# Substitutions in a minibinder against a YgiT family zinc finger protein

The starting design is a 91-residue minibinder that has no reliably predicted position on its target, a YgiT family zinc finger protein. All structures and changes in binding described here come from computation, not measurement.

Target sequence: MKEQQIHWCDKCNKEVQFEEDKHFIERDETLTFKGETVTVIGAKIPVCHVCNNEITDEKLDTKIMQSAIKLWEEKTGKRFK

Starting design: QKVFDIYEILVLLFREFREVLRESNSPGHFSFEEAEELFKRLAELLNLDPDTLDKAVDMVEDYLRENNRPHISLKEFIKFYLNTILDNFVD

Modelled complex:
Amino acid sequence: MKEQQIHWCDKCNKEVQFEEDKHFIERDETLTFKGETVTVIGAKIPVCHVCNNEITDEKLDTKIMQSAIKLWEEKTGKRFK
Amino acid sequence: QKVFDIYEILVLLFREFREVLRESNSPGHFSFEEAEELFKRLAELLNLDPDTLDKAVDMVEDYLRENNRPHISLKEFIKFYLNTILDNFVD
């Protein structure tokens, strides 16, 4: 059962409907933490369904950040407490 | 002080970001002043020391000035927050 959400799109300057299983693009996302760079391959980036502008979604963005942190831990040999 | 895992911290960041934006006239992005307010709310909730807060605020301000940007996105804010906090949560 999917949840229906309303997100803001800066480019459209309005609220748009968002469905996490439809309204994303896939691309590699590079992040840097404390000078160490990691790349999340095939990250699902939430986008506005009207104009394809990047927007914010808690679930999709959290998955990207969790993946990046895991890669960072693997690369550095360090762990979060 | 409660110990948070990284997932709980990310959820807190997104939730507090939404609360600040709900009070703002600029949804989707927020100014340096709104970013400072968000850091203050998070510092209280997570019981972070004032030096950590000051570093996070300085990083955001420097980023906005260097890139001639008046606002910061949620994703940018989270990246700065995690960079500032990482020393406190890494073995």

Each variant is made from the best design so far, the incumbent, and compared with it. Residues belong to the binder unless marked as the target's.

## H29S, K75Q, N83Y

Loop residue H29 becomes serine, while K75 and N83 in helix 4 become glutamine and tyrosine. None has assignable contacts beforehand. The prediction classes the variant as affinity-reducing. Its placement is also uncertain, so contacts cannot explain the decline, and the starting design remains the incumbent.

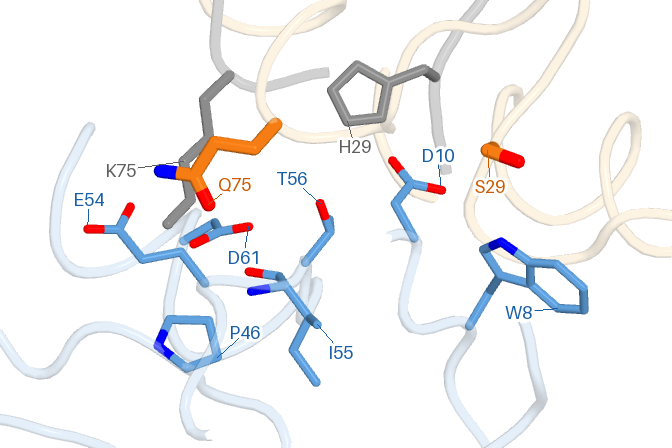
K75Q and H29S, with old side chains gray and new ones orange, and target residues including I55, T56 and D61 blue. These views use one predicted model apiece and draw its polar contacts as dashes; the text counts only contacts that most of the models share.

## K79V

K79 in helix 4, so far without a defined partner, becomes valine. K79V is expected to improve binding. The binder now takes a definite position, with V79 lightly brushing target L31, T32, F33 and M65. With so little direct contact, the benefit probably comes from removing a long, charged side chain beside a mostly nonpolar patch. K79V is carried forward.

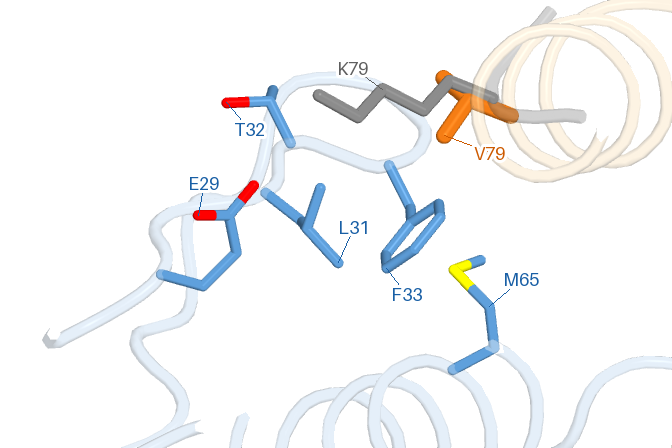
K79V with target E29, L31, T32, F33 and M65.

## S26L, L82I, F89Y

Loop residue S26 has no lasting contact, L82 in helix 4 rests against target F33, I69 and F80, and F89 in strand 1 lies on target K34, W72, R79 and F80. With leucine, isoleucine and tyrosine in their places, predicted binding is enhanced.

L26 reaches target W8. I82 keeps the hydrophobic partners and adds a backbone hydrogen bond to target K34. Y89 pairs backbone to backbone with target R79 and lies along target R79, F80 and K81. These additions may together outweigh the loss of D87's salt bridge to target K34. All three substitutions are kept.

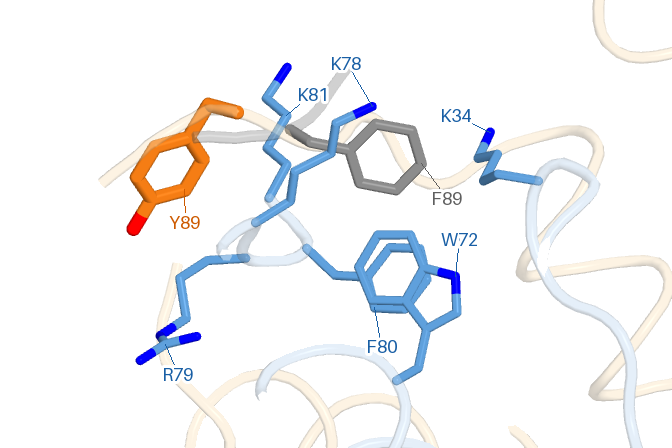
F89Y with target K34, W72, R79, F80 and K81.

## V11D, R18N, P27Y

In helix 1, V11 has no regular partner and R18 forms a salt bridge with target E58; loop residue P27 sits against target W8. With V11D, R18N and P27Y in place, the modelled binder roughly matches the incumbent. N18 hydrogen-bonds to target E58, Y27 stays on target W8, and K75 gains a salt bridge to target E29. The exchanges seem to balance, and none is adopted.

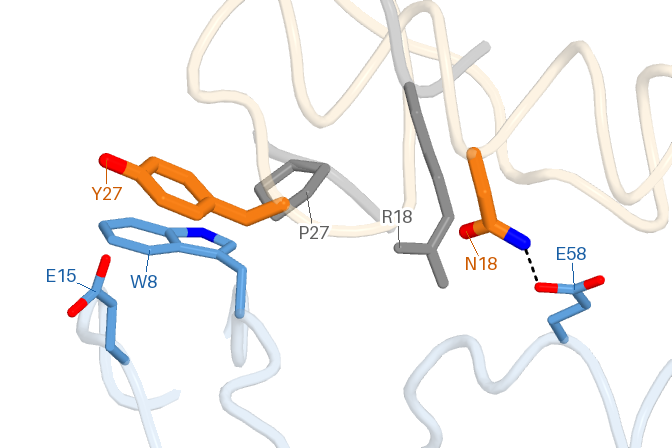
P27Y and R18N with target W8, E15 and E58.

## N25R, N83Y, N88D

Three asparagines change. Loop residue N25 grazes target W8, N83 hydrogen-bonds to the backbone of target T32 and K34, and N88 in strand 1 leans on target W72 and F80. Computed binding deteriorates sharply. No dependable placement survives, and the variant is dropped. Tyrosine probably cannot reproduce N83's short-range hydrogen bonds, though either new charge could also contribute.

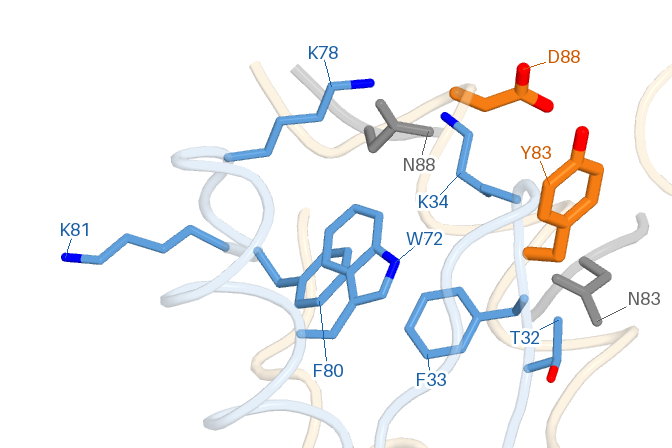
N83Y and N88D with target T32, K34, W72 and F80.

## I82R

Arginine replaces I82, which nestles among target F33, I69 and F80. The predicted classification is strongly affinity-reducing. The binder loses its defined position, most likely because a charged group is costly to bury among hydrophobic side chains that offer no countercharge. I82 stays.

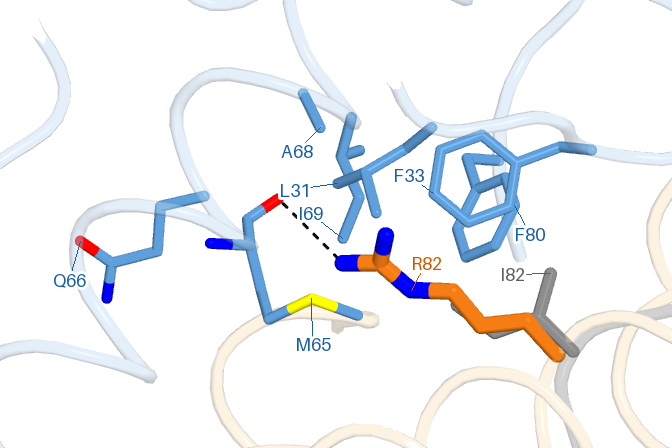
I82R with target L31, F33, M65, I69 and F80.

## L86Y, D87E, Y89M

Loop residue L86 touches target F80 and bonds through its backbone to target K34, while D87 and Y89 pair with the backbone of target K81 and R79, respectively. L86Y, D87E and Y89M are expected to leave binding about as it is.

Y86 keeps the old contacts and hydrogen-bonds to the backbone of target K81, a residue V90 now also touches. E87 only skims target K34, and M89 covers target K34, W72 and F80. The new contacts perhaps offset the lost strand pairing and N83's lost backbone bond to target K34. The incumbent stands.

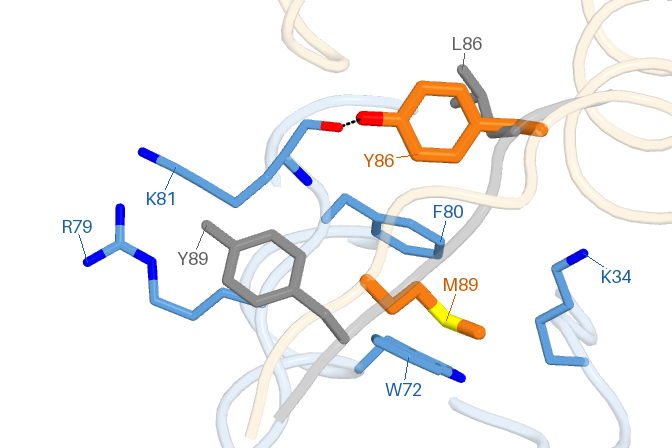
Y89M and L86Y with target K34, W72, R79, F80 and K81.

## Y7N, L26E, P27K

Y7 in helix 1 lies against target Q66, and loop residues L26 and P27 both touch target W8. When they become asparagine, glutamate and lysine, modelled binding is enhanced. N7 hydrogen-bonds to target Q66, K27 stays on target W8, E26 disengages, and D91 gains backbone pairing with target G77. Polar side chains may suit these peripheral sites better, although their separate effects are unknown. This variant becomes the incumbent.

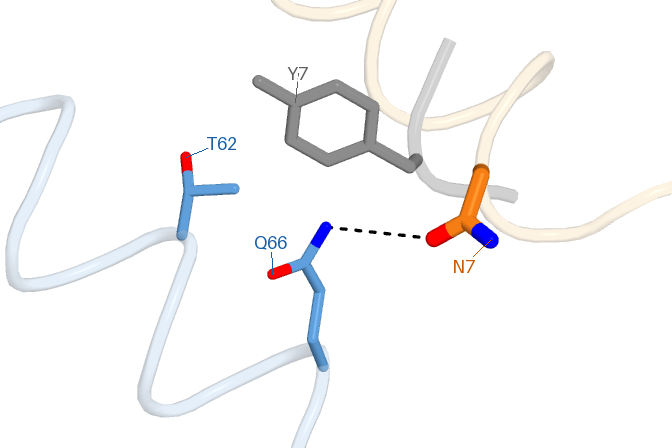
Y7N with target T62 and Q66.

## F17R, G28S, N83D

F17 in helix 1 rests on target E58, loop residue G28 bonds through its backbone to target T56, and N83 holds the backbone of target T32 and K34. With F17R, G28S and N83D in place, the binder is predicted to fall far short of the incumbent.

R17 hardly reaches target T56, while S28 hydrogen-bonds to target D10 and touches target I55. D83 keeps a bond to target K34 but loses target T32, plausibly because aspartate lacks asparagine's hydrogen-bond donor. K75 also loses its salt bridge to target D61 and approaches the like-charged target R27. Any of these shifts could matter; the variant is discarded.

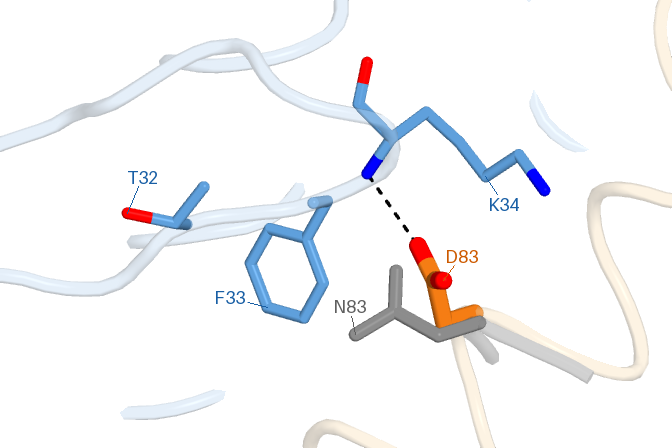
N83D with target T32, F33 and K34.

## I6L

I6 in helix 1, in contact with target I69 and F80, becomes leucine. Predicted binding holds about steady. L6 retains only target I69, and D91's pairing with target G77 disappears. The site seems to tolerate a differently branched hydrophobic residue, but the incumbent keeps I6.

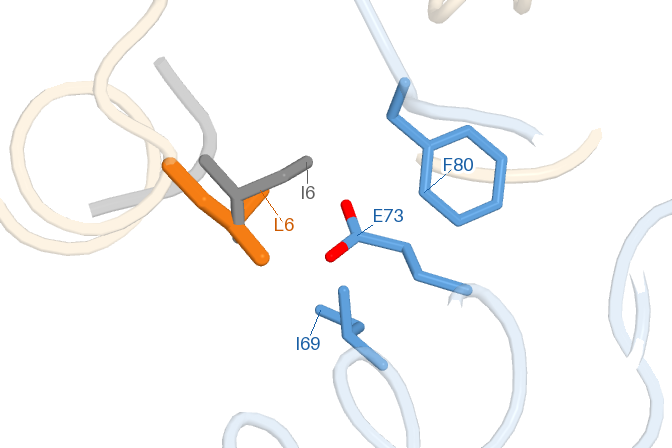
I6L with target I69, E73 and F80.

## F14I, F17R

F14 and F17, a turn apart in helix 1 and both pressed against target E58, become isoleucine and arginine. The computation classes the pair as strongly affinity-enhancing.

I14 still touches target E58, R17 forms a salt bridge with it, and R18 now lies against it too. H71 gains a hydrogen bond to target D10, while N7's bond and L10's packing with target Q66 fade, as does G28's bond to target T56. A carboxylate is probably better served by arginine than by aromatic rings. F17R made no such bridge alongside G28S and N83D, so its value likely depends on context. Both substitutions are carried forward.

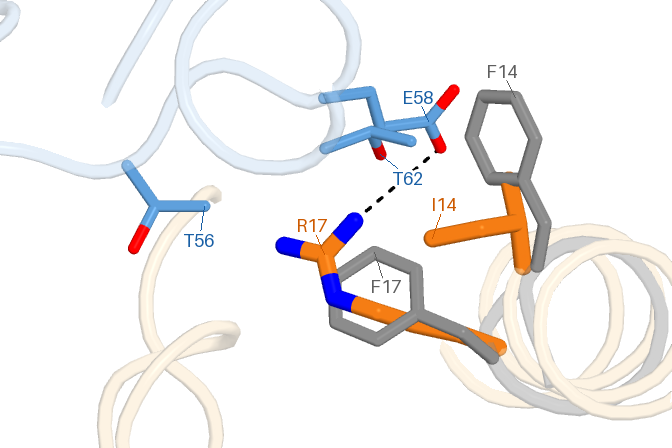
F14I and F17R with target T56, E58 and T62.

## I6L, L86I, D91N

I6 touches target I69 and F80, L86 contacts target K34 and F80, and terminal D91 forms a salt bridge with target R79. I6L, L86I and D91N are expected to weaken binding. L6 and I86 keep those partners, with I86 adding target K81, but N91 merely grazes target G77 and D87 stops resting on target K81. The missing salt bridge is a plausible, unisolated cause. Nothing is kept.

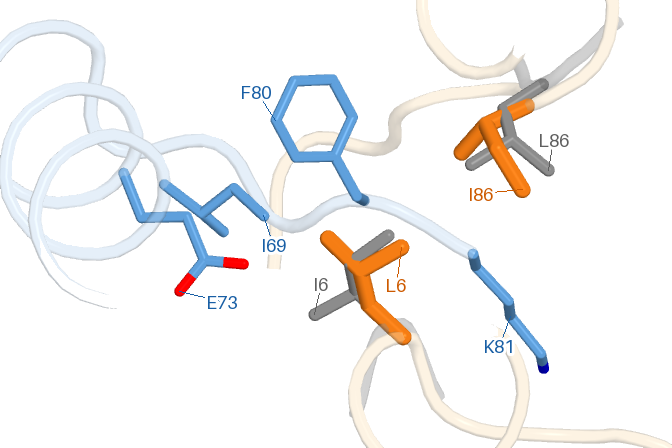
L86I and I6L with target I69, E73, F80 and K81.

## L74P, K75R, N88D

In helix 4, L74 rests on target T56 and E58, while K75 bridges to target E54 and D61 and runs along target I64 and M65. N88 contacts target W72 and F80. With proline, arginine and aspartate substituted, computed binding is greatly diminished.

P74 makes only faint contact. R75 keeps the salt bridges and adds one to target E29 but sits near the positive target R27, and D88 bridges to target K78. Lost packing, proline's strain on the helix and charge repulsion may outweigh the new ion pairs. The incumbent is unchanged.

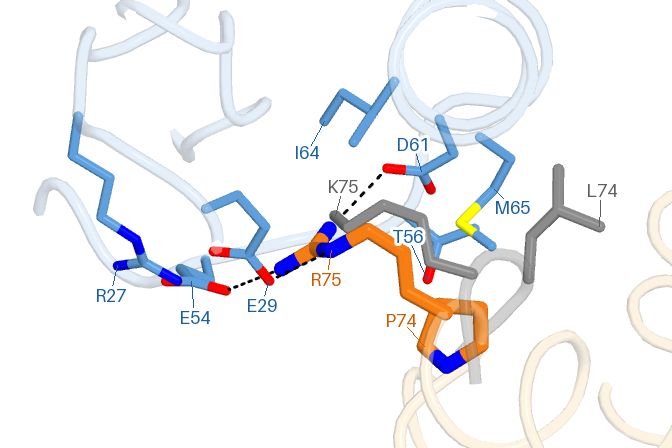
K75R and L74P with target R27, E29, E54, T56 and D61.

## N7Q, N83M

N7 now only brushes target Q66, and N83 hydrogen-bonds to the backbone of target T32 and K34. With N7Q and N83M in place, the modelled binder underperforms the incumbent by a wide margin. It can no longer be placed with confidence. Methionine's inability to replace the amide's hydrogen bonds is the likelier cause, and both asparagines stay.

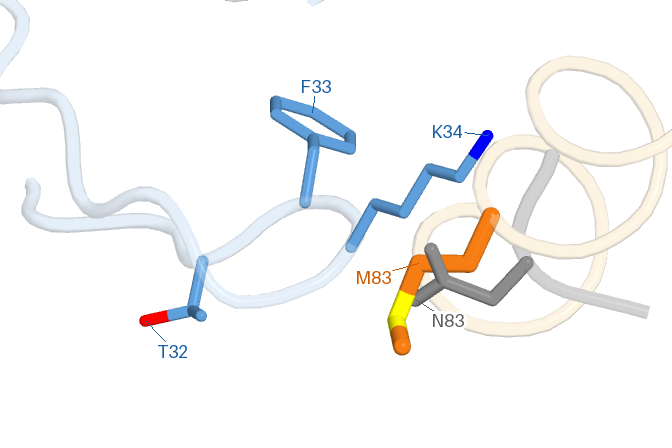
N83M with target T32, F33 and K34.

## I6E, L10N, R18Y

Along helix 1, I6 sits on target I69 and F80, L10 skims target Q66 and I69, and R18 forms an ion pair with target E58. After I6E, L10N and R18Y, predicted binding deteriorates severely.

E6 and N10 scarcely reach target R79 and F80, and Y18 has no stable partner. I14 and R17 lose their hold on target E58, while R15 moves onto it and V11 meets target T62 and M65. The helix seems to shift once its hydrophobic and charged anchors are altered together. The variant is set aside.

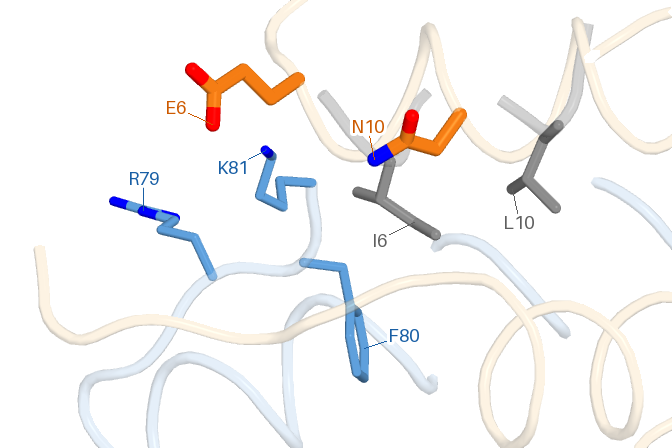
I6E and L10N with target R79, F80 and K81, the old binder overlaid on the new pose.

## N83W

Tryptophan replaces N83, the partner of the target backbone at T32 and K34. The prediction is strongly affinity-reducing. No settled binding position remains, and here the effect belongs to position 83 alone. As variants carrying tyrosine, aspartate or methionine there also fare poorly, both the small size and the bonding pattern of the amide probably matter. N83 stays.

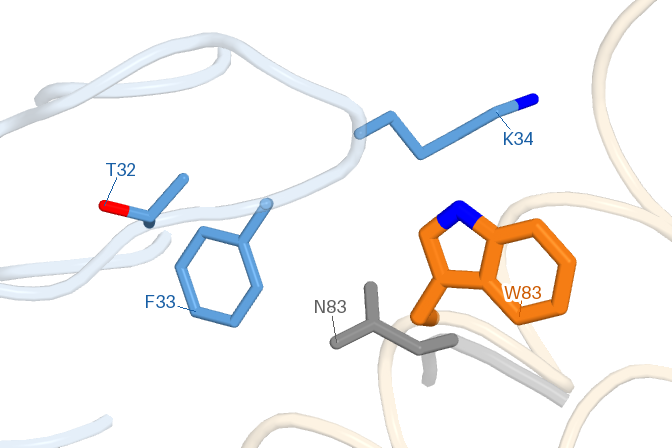
N83W with target T32, F33 and K34.

## R69A

Loop residue R69, with no persistent target contact, becomes alanine. R69A is expected to leave binding essentially unchanged. A69 is equally unengaged, which likely explains the tolerance; elsewhere, N7 regains its bond to target Q66 and I6 slips off target F80. The incumbent keeps R69.

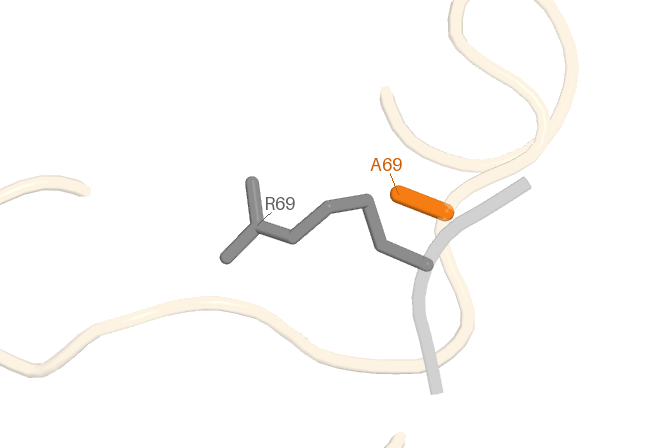
R69A, with no target residue near enough to draw.

## I6L, G28S, L86I

I6 contacts target I69 and F80, G28 lightly touches target W8 and T56, and L86 meets target K34 and F80. With I6L, G28S and L86I, predicted binding is greatly diminished. L6 and I86 keep their partners, I86 adds target K81, and S28 hydrogen-bonds to the backbone of target W8, so the contacts do not explain the drop. Both variants containing G28S fall steeply, hinting that the loop needs glycine's conformational freedom, though neither isolates it. The incumbent stands.

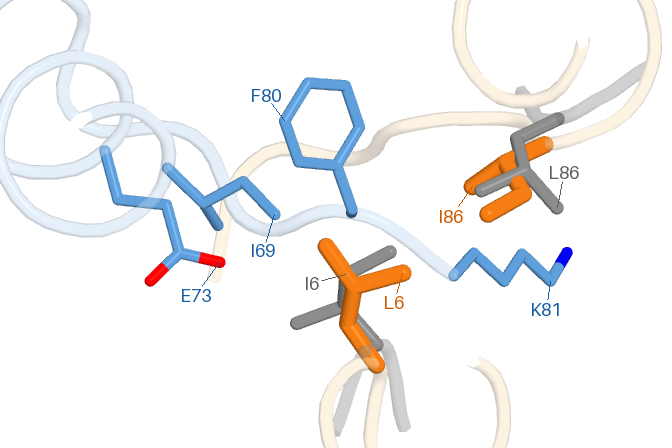
L86I and I6L alongside target I69, E73, F80 and K81.

## The final design and what the target wants

The best design is the variant that introduces F14I and F17R. It also carries Y7N, S26E, P27K, K79V, L82I and F89Y, and is predicted to bind far better than the start, with a confidently modelled interface.

Final design: QKVFDINEILVLLIRERREVLRESNEKGHFSFEEAEELFKRLAELLNLDPDTLDKAVDMVEDYLRENNRPHISLKEFIVFYINTILDNYVD

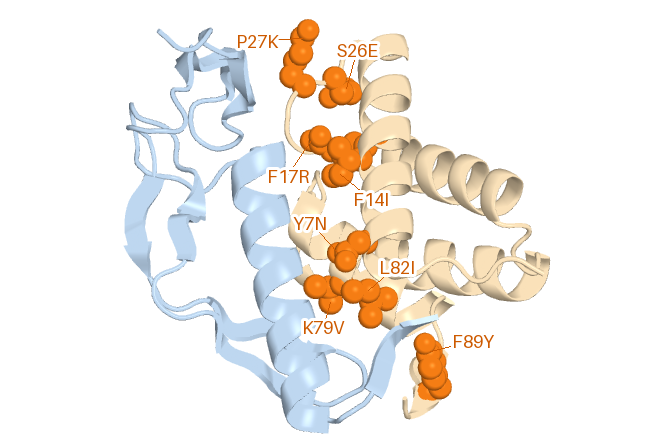
The whole final complex, with the target pale blue, the binder pale orange and side chains that differ from the start as orange spheres.

The predictions most clearly favor a helix 4 with a hydrophobic residue at 82 against target F33, I69 and F80, and an asparagine at 83 bonding to the backbone of target T32 and K34. Nearby, they prefer valine to lysine at 79. The modelled helix draws further support from nonpolar L74 and I78, and from K75 pairing with target E54 and D61.

On helix 1, they favor isoleucine or leucine at 6, and I14 with arginines at 17 and 18 around target E58. H29 and H71 add hydrogen bonds to target T56 and D10. At the C terminus, D87 and Y89 pair with the target backbone and D91 bridges to target R79, although another arrangement of positions 86, 87 and 89 does about as well.

The predictions argue directly against arginine at 82 and tryptophan at 83. From combined substitutions only, they also caution against other replacements at 83, proline at 74, serine at 28, polar residues at 6 and 10, and loss of the negative charge at 91.